Mutating a nanobody against a carboxypeptidase-like regulatory domain-containing protein

The target, from Cytophagaceae and possibly one domain of the full protein: MFAFIVPVAKRMLFRLLPLAFLLTVHNISAQPIYSITGKVTDAQTGEGIPFASIALKGKSVGTQSDFDGNYKLTVQTLADSLVTSSIGYITSRKPVSIVAQQTINIQLSASAQQLKEVIVRTRG

The starting nanobody: EVQLVESGGGLVQAGESLRLSCAASGSTSGIVFMGWYRQPPGKQREGVAAINVQDNIAYAESVKGRFAISKANAKNTVYLQMNSLRPEDTAVYYCKVRVLIIPYWGQGTQVTVSS

Structure prediction before any mutation:
Amino acid sequence: MFAFIVPVAKRMLFRLLPLAFLLTVHNISAQPIYSITGKVTDAQTGEGIPFASIALKGKSVGTQSDFDGNYKLTVQTLADSLVTSSIGYITSRKPVSIVAQQTINIQLSASAQQLKEVIVRTRG
Amino acid sequence: EVQLVESGGGLVQAGESLRLSCAASGSTSGIVFMGWYRQPPGKQREGVAAINVQDNIAYAESVKGRFAISKANAKNTVYLQMNSLRPEDTAVYYCKVRVLIIPYWGQGTQVTVSS
């Protein structure tokens, strides 16, 4: 009678222990979360801009766009605006809403200096 | 005008390594981005690895730990070291170089990895 009860309790305890560890790890990493996603593109060509810097104004938190211009910024604290920059482009500032998830697509325009240099190179 | 010369592709067995090179010449003042893209058979072109003028590096998740990008600024050359190659790495590999805001693409080099 004792051996029959002890094996059953031991099996339940083993199954509960792995679940408890998994749940603890997931809960710690999941709170609190704000998500900003979108795509950074060249305003004239529509082409995705890789390596664009996307950051919350006044914060040291940000991300970079991927090879297609897509980005995802996951943070615990929001700011008033999202600052996006890339070499050769005018820095973009977009307002950020206080919501759990939002999409902000960003079109970057070439700076005046870069437009002059592009005209010269495409004609040469 | 910018010309790109790609080299280093070929046929190899799984687990072997290849090194791709892409040299940019011509009006190369203002290179801000150099990278590698690939087009697997029957699939869309995808990014593999890239390096910018500030030495920020990005890799596709599928190649992290196996591929390494580097550049030689004096030669305007970007390299892709491809280690531990797999059959799913089979693709035409394209060099992309952005000068200011103008993108330039190589003609591509075939990489084939047999099992």

The site included the target's strand residue F51, loop residues P50, I87 and Y89, and a helical region around V118. Initially, the nanobody's binding loops divided it up: CDR1 met P50, F51, I87 and R121, CDR2 gathered around F51, and CDR3 reached E47, Y89 and the helical region.

All structures and binding effects here were computed, and none was tested experimentally. Numbering is sequential along each chain, not by an antibody scheme. Mutations always refer to the binder, and each mutant was made from and compared with the current lead, at first the starting nanobody.

The first mutant, G30S, replaced a glycine that grazed target R121. Predicted affinity was about the same. Serine also only grazed R121, and binder S29 lost its backbone hydrogen bond to that arginine, suggesting that the bond mattered little.

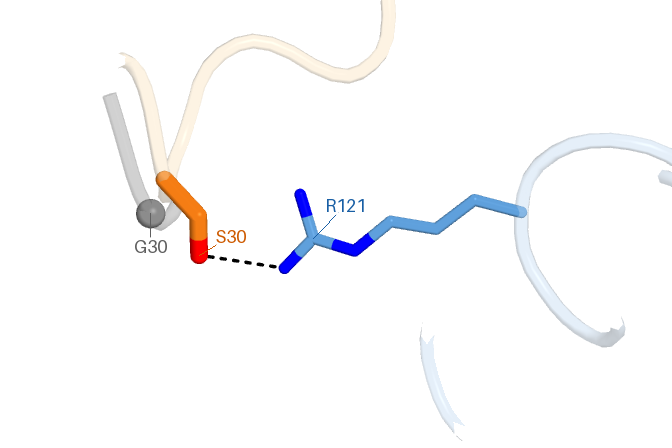
G30S near target R121, with the old side chain gray, the new one orange and target residues blue. Throughout, dashed lines are the polar contacts of just the one model drawn; the text goes by what most predictions agree on, which may be fewer bonds.

S29W, V32Y, I51D and P103R came together. Binder S29 had bonded to target R121 and V32 had packed against I87, while I51 and P103 brushed F51 and E47, respectively. Predicted affinity was lower. No reliable pose emerged, so contacts could not show whether the added bulk or the new charges were responsible.

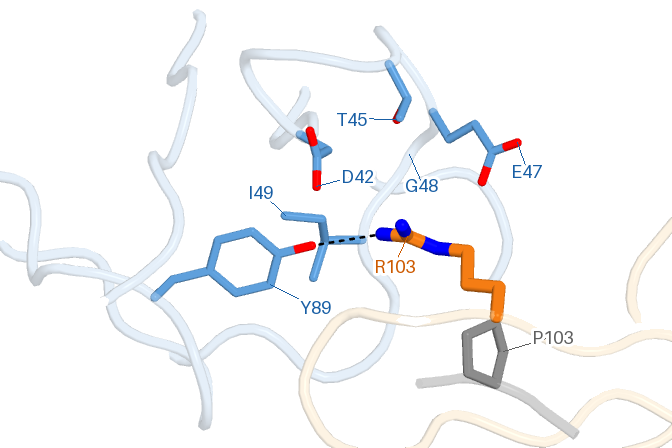
P103R with target D42, T45, E47, G48, I49 and Y89.

S27T altered a serine whose backbone hydrogen-bonded to target R121. This left predicted affinity essentially unchanged. Both CDR1 bonds to R121 disappeared, along with some packing elsewhere, again suggesting that they were dispensable.

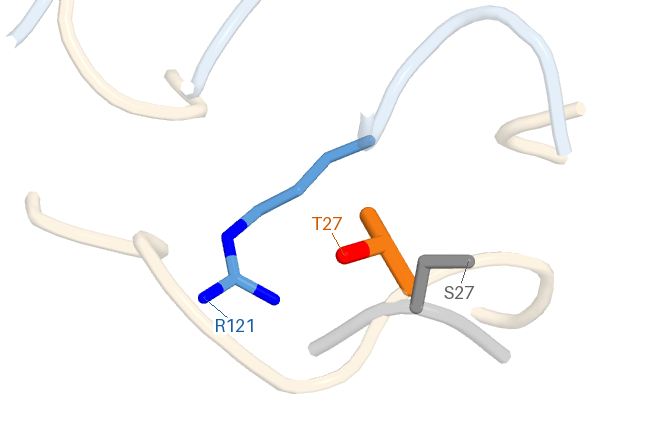
S27T beside target R121.

P103S removed a proline at the fringe of target E47. Predicted affinity hardly moved. Serine stayed equally peripheral, so there was probably little to gain or lose.

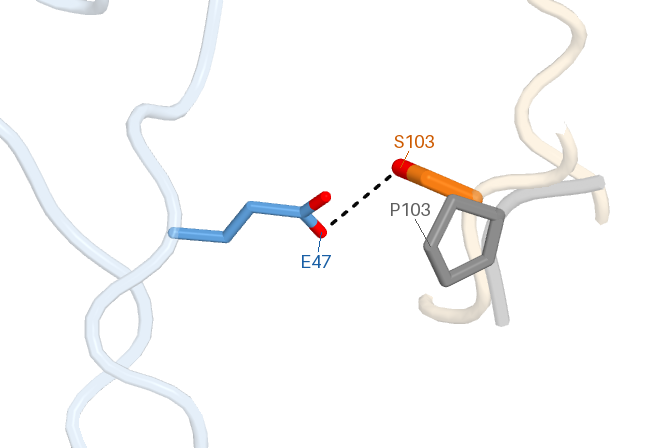
P103S beside target E47.

Next came T28Q, S29F, F33L and I102R. Binder T28 had no stable contact, S29 bonded to target R121, F33 lay against P50 and F51, and I102 against V118. Predicted affinity was similar, and the starting nanobody remained the current lead. Binder L33 kept the same partners and F29 met target R123, while Q28 and R102 made no lasting contact. Position 33 apparently did not require a ring, although gains and losses may have cancelled.

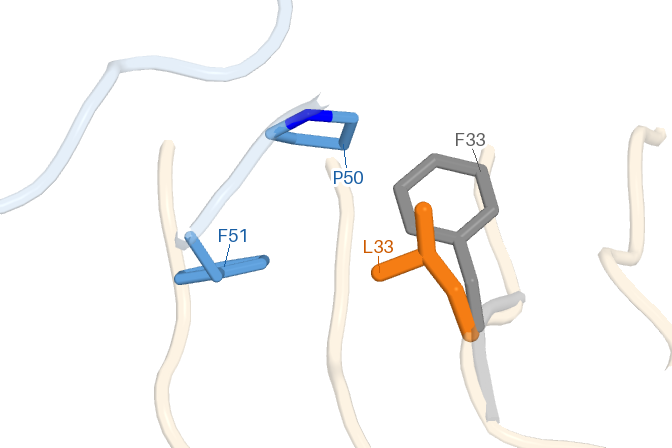
F33L with target P50 and F51, the old binder superimposed on the new pose.

F33W and Y59F changed the binder ring resting on target P50 and F51 and a tyrosine that skimmed F67. Predicted affinity was higher, and this mutant became the current lead. Both residues kept their partners. Tryptophan's broader face may have covered the target's rings better, but neither mutation was tried alone.

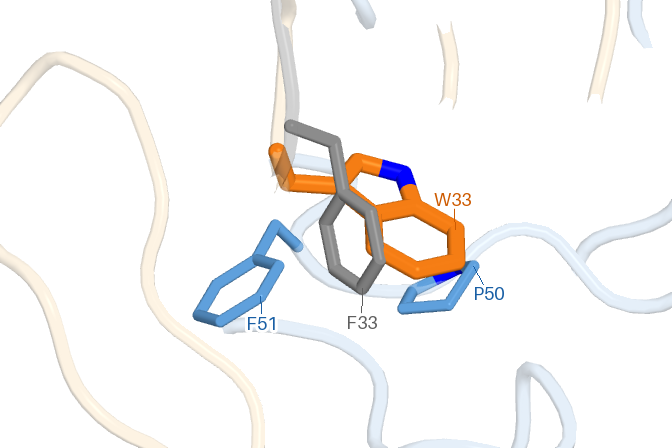
F33W against target P50 and F51.

A50V and I51L altered neighbors in CDR2, where alanine packed against target F51 and F67 and isoleucine only brushed F51. Predicted affinity came out lower. Their own partners were unchanged, but binder A58 lost target F51, and binder R98 lost a hydrogen bond to target S86. Bulkier side chains or different branching may have disturbed a close fit.

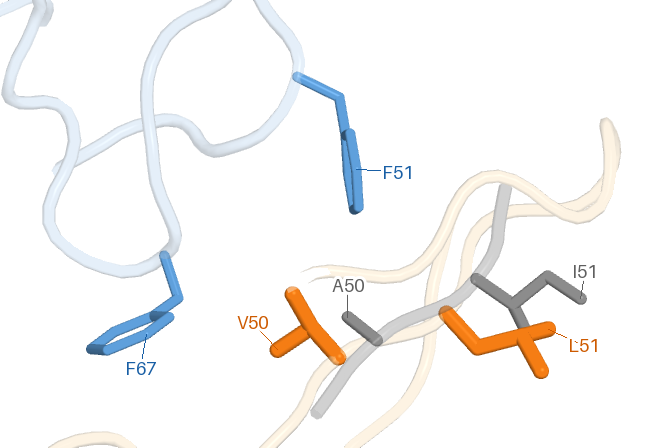
A50V and I51L with target F51 and F67.

V99D put a negative charge in place of a valine that lightly touched target R121. Predicted affinity was far lower. Aspartate formed no salt bridge or other steady contact, the CDR1 bonds to R121 vanished, and binder L100 left target E117. Since those bonds had seemed expendable, a likelier cause was that CDR3 needed the nonpolar valine to hold its shape.

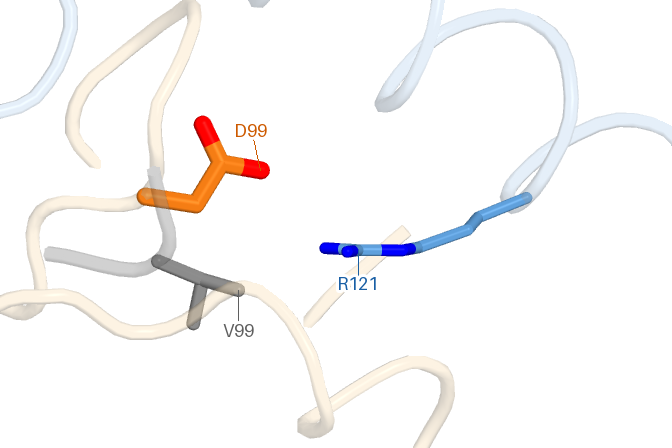
V99D near target R121.

S29W, G30D, N56M and R98S were then combined. Binder S29 had bonded to target R121, G30 had grazed it, and N56 had packed on F51, while R98 hydrogen-bonded to S86 and the backbone of I87. The result was a much lower predicted affinity. The pose shifted: W29 brushed target T122, D30 met V118, M56 reached F51 and Q64, and S98 had no stable partner. Serine lacks arginine's reach, so losing that anchor was a plausible, though unisolated, cause.

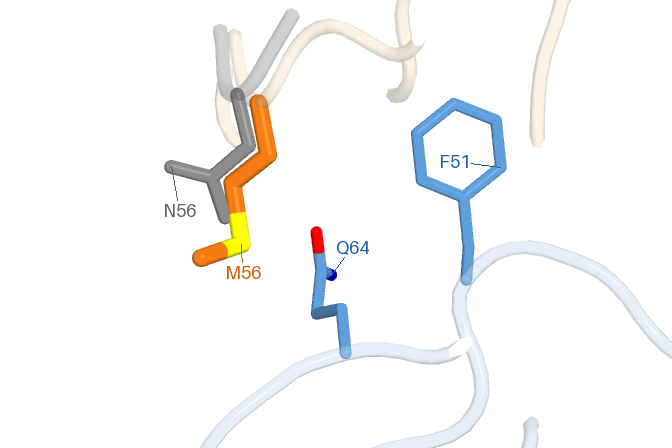
N56M with target F51 and Q64.

V32T, A50S, L100Y and I102T replaced nonpolar residues with hydroxyl-bearing ones. Binder V32 had rested on target I87, A50 on F51 and F67, L100 on Q114, E117 and R121, and I102 on V118. Predicted affinity fell far lower, and no dependable pose was found. Burying hydroxyls without hydrogen-bond partners is costly, which may have applied to some of these positions.

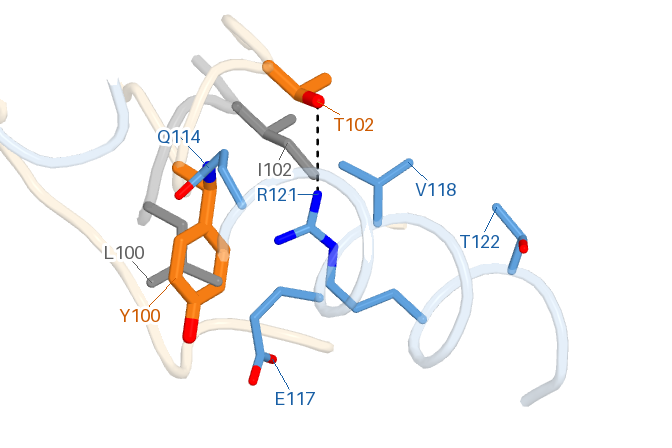
L100Y and I102T with target Q114, E117, V118, R121 and T122.

V32L and N56D changed residues packed against target I87 and F51, respectively. This mutant had lower predicted affinity. Both contacts persisted, but CDR1 traded its bonds to target R121 for one to the T122 backbone, and binder I101 left target V118. The longer leucine may have displaced CDR1, though the aspartate could also have contributed.

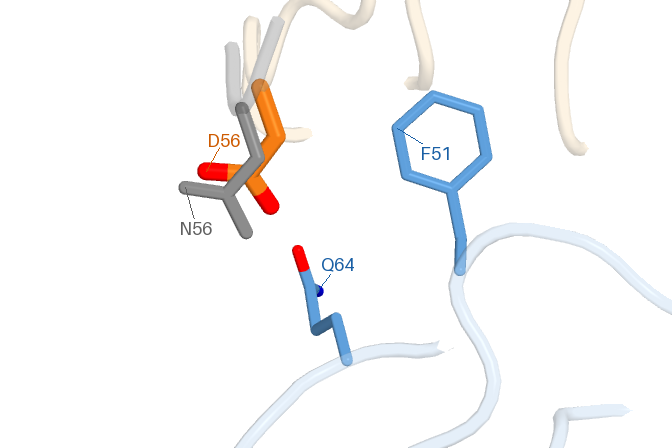
N56D with target F51 and Q64.

A58M lengthened an alanine lying against target F51 and F67. Predicted affinity was higher, and the mutation joined the current lead. Methionine kept both partners and added target D66, although binder A50 lost target F67 and binder N56 loosened from F51. Its flexible, nonpolar chain probably filled space beside the aromatic rings that alanine could not reach.

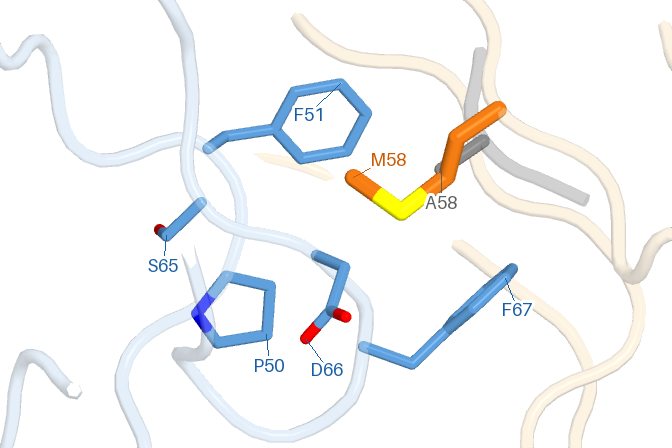
A58M with target P50, F51, S65, D66 and F67.

V32S and I51V shrank the valine on target I87 and the isoleucine grazing target F51. Lower predicted affinity followed. Binder V51 remained peripheral, but S32 lost I87, and binder R98 lost its bond to the I87 backbone. Despite new packing elsewhere, a small polar serine was probably a poor match for the target's isoleucine.

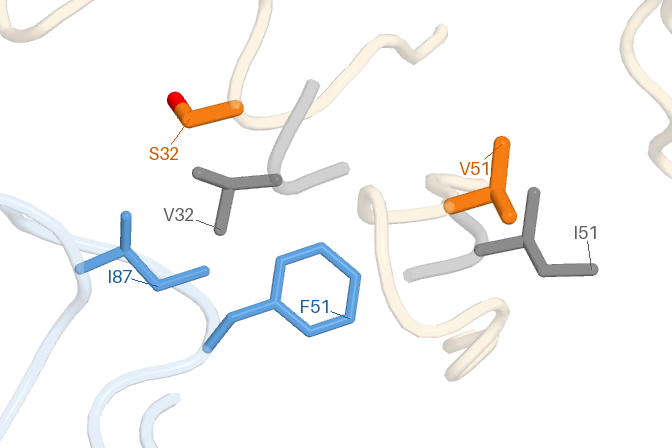
V32S and I51V with target F51 and I87.

V32A and V99T replaced the valine on target I87 and the one brushing target R121. Predicted affinity was lower. Both new residues merely skimmed I87, binder R98 switched its bond from target S86 to Q114, and binder I101 left target G88 and Y89. Alanine was perhaps too short, and threonine, though shaped like valine, perhaps too polar.

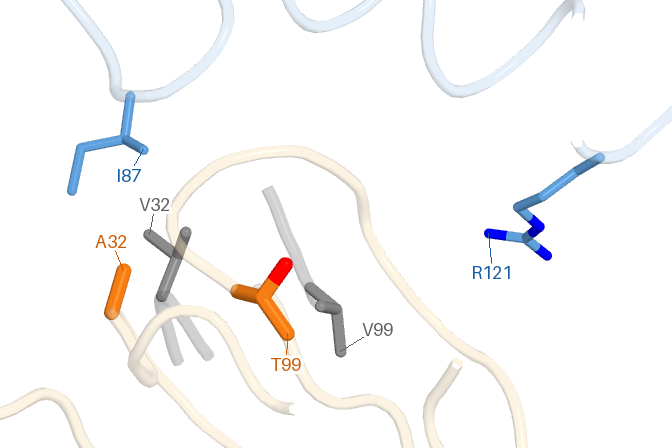
V32A and V99T with target I87 and R121.

W33E, N52S, N56D and I101V formed the next mutant. Binder W33 had packed on target P50 and F51, N52 on F51, and I101 on G88, Y89, Q114 and V118, while N56 only brushed F51 and Q64. Predicted affinity was higher, and all four mutations entered the current lead.

Binder E33 and S52 kept their partners, D56 packed on target F51 and Q64 and hydrogen-bonded to Q64, and V101 settled against target G88, Y89 and A110. Binder R98 exchanged the target's I87 backbone for that of P50. A carboxylate suits glutamine's amide, but N56D had also appeared in a mutant with lower predicted affinity, so it could not take sole credit. The contacts did not explain why glutamate could replace tryptophan.

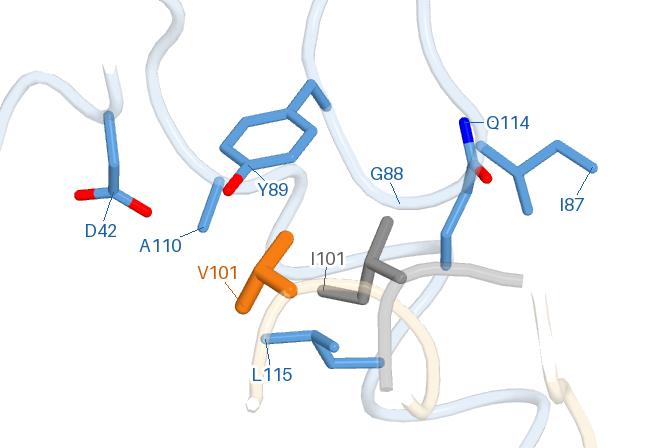
I101V with target D42, I87, G88, Y89, A110, Q114 and L115.

L100Y, now alone, replaced a leucine packed against target G88, L115 and V118. Predicted affinity stayed about level, and the current lead kept leucine. Tyrosine lay against target I87, Q114 and R121 instead, and the CDR1 bonds to R121 returned without evident benefit. This position seemed to tolerate either large side chain, so the earlier mutant containing L100Y may have suffered from its other mutations.

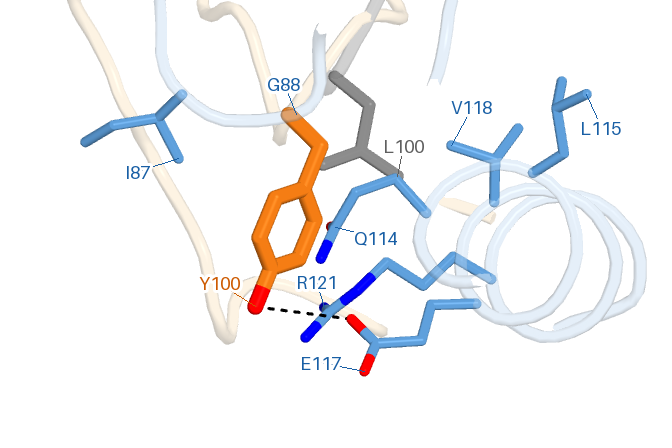
L100Y with target I87, G88, Q114, L115, E117, V118 and R121.

The best design overall carried F33E, N52S, N56D, A58M, Y59F and I101V relative to the start, with a confidently modeled interface and far higher predicted affinity: EVQLVESGGGLVQAGESLRLSCAASGSTSGIVEMGWYRQPPGKQREGVAAISVQDDIMFAESVKGRFAISKANAKNTVYLQMNSLRPEDTAVYYCKVRVLVIPYWGQGTQVTVSS

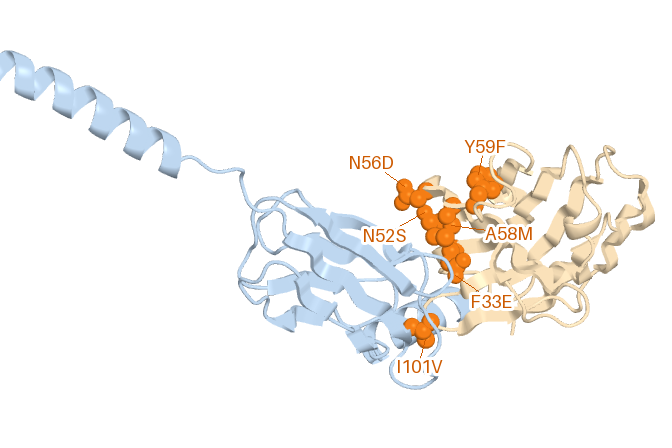
The final complex, with the target pale blue, the binder pale orange and side chains differing from the start as orange spheres.

The predictions favor a binder that surrounds the target's F51 and F67. On the binder, that meant a small A50, a long nonpolar M58 (the only gain traced to a single mutation) and framework Y37 against target F67. Binder positions 33 and 52 also covered target F51, with position 33 accepting varied chemistry, while D56 supplied a hydrogen-bond acceptor for target Q64.

They also favor a medium nonpolar V32 against target I87, a long hydrogen-bond donor such as R98 to reach the target's backbone, a large residue at binder position 100 by the helical region, and a compact V101 against target Y89 and A110. The clearest thing to avoid was aspartate in place of binder V99. Every mutant altering binder V32, A50, I51 or R98 also had lower predicted affinity, though always with other mutations present. Backbone bonds from CDR1 to target R121 seemed to offer little.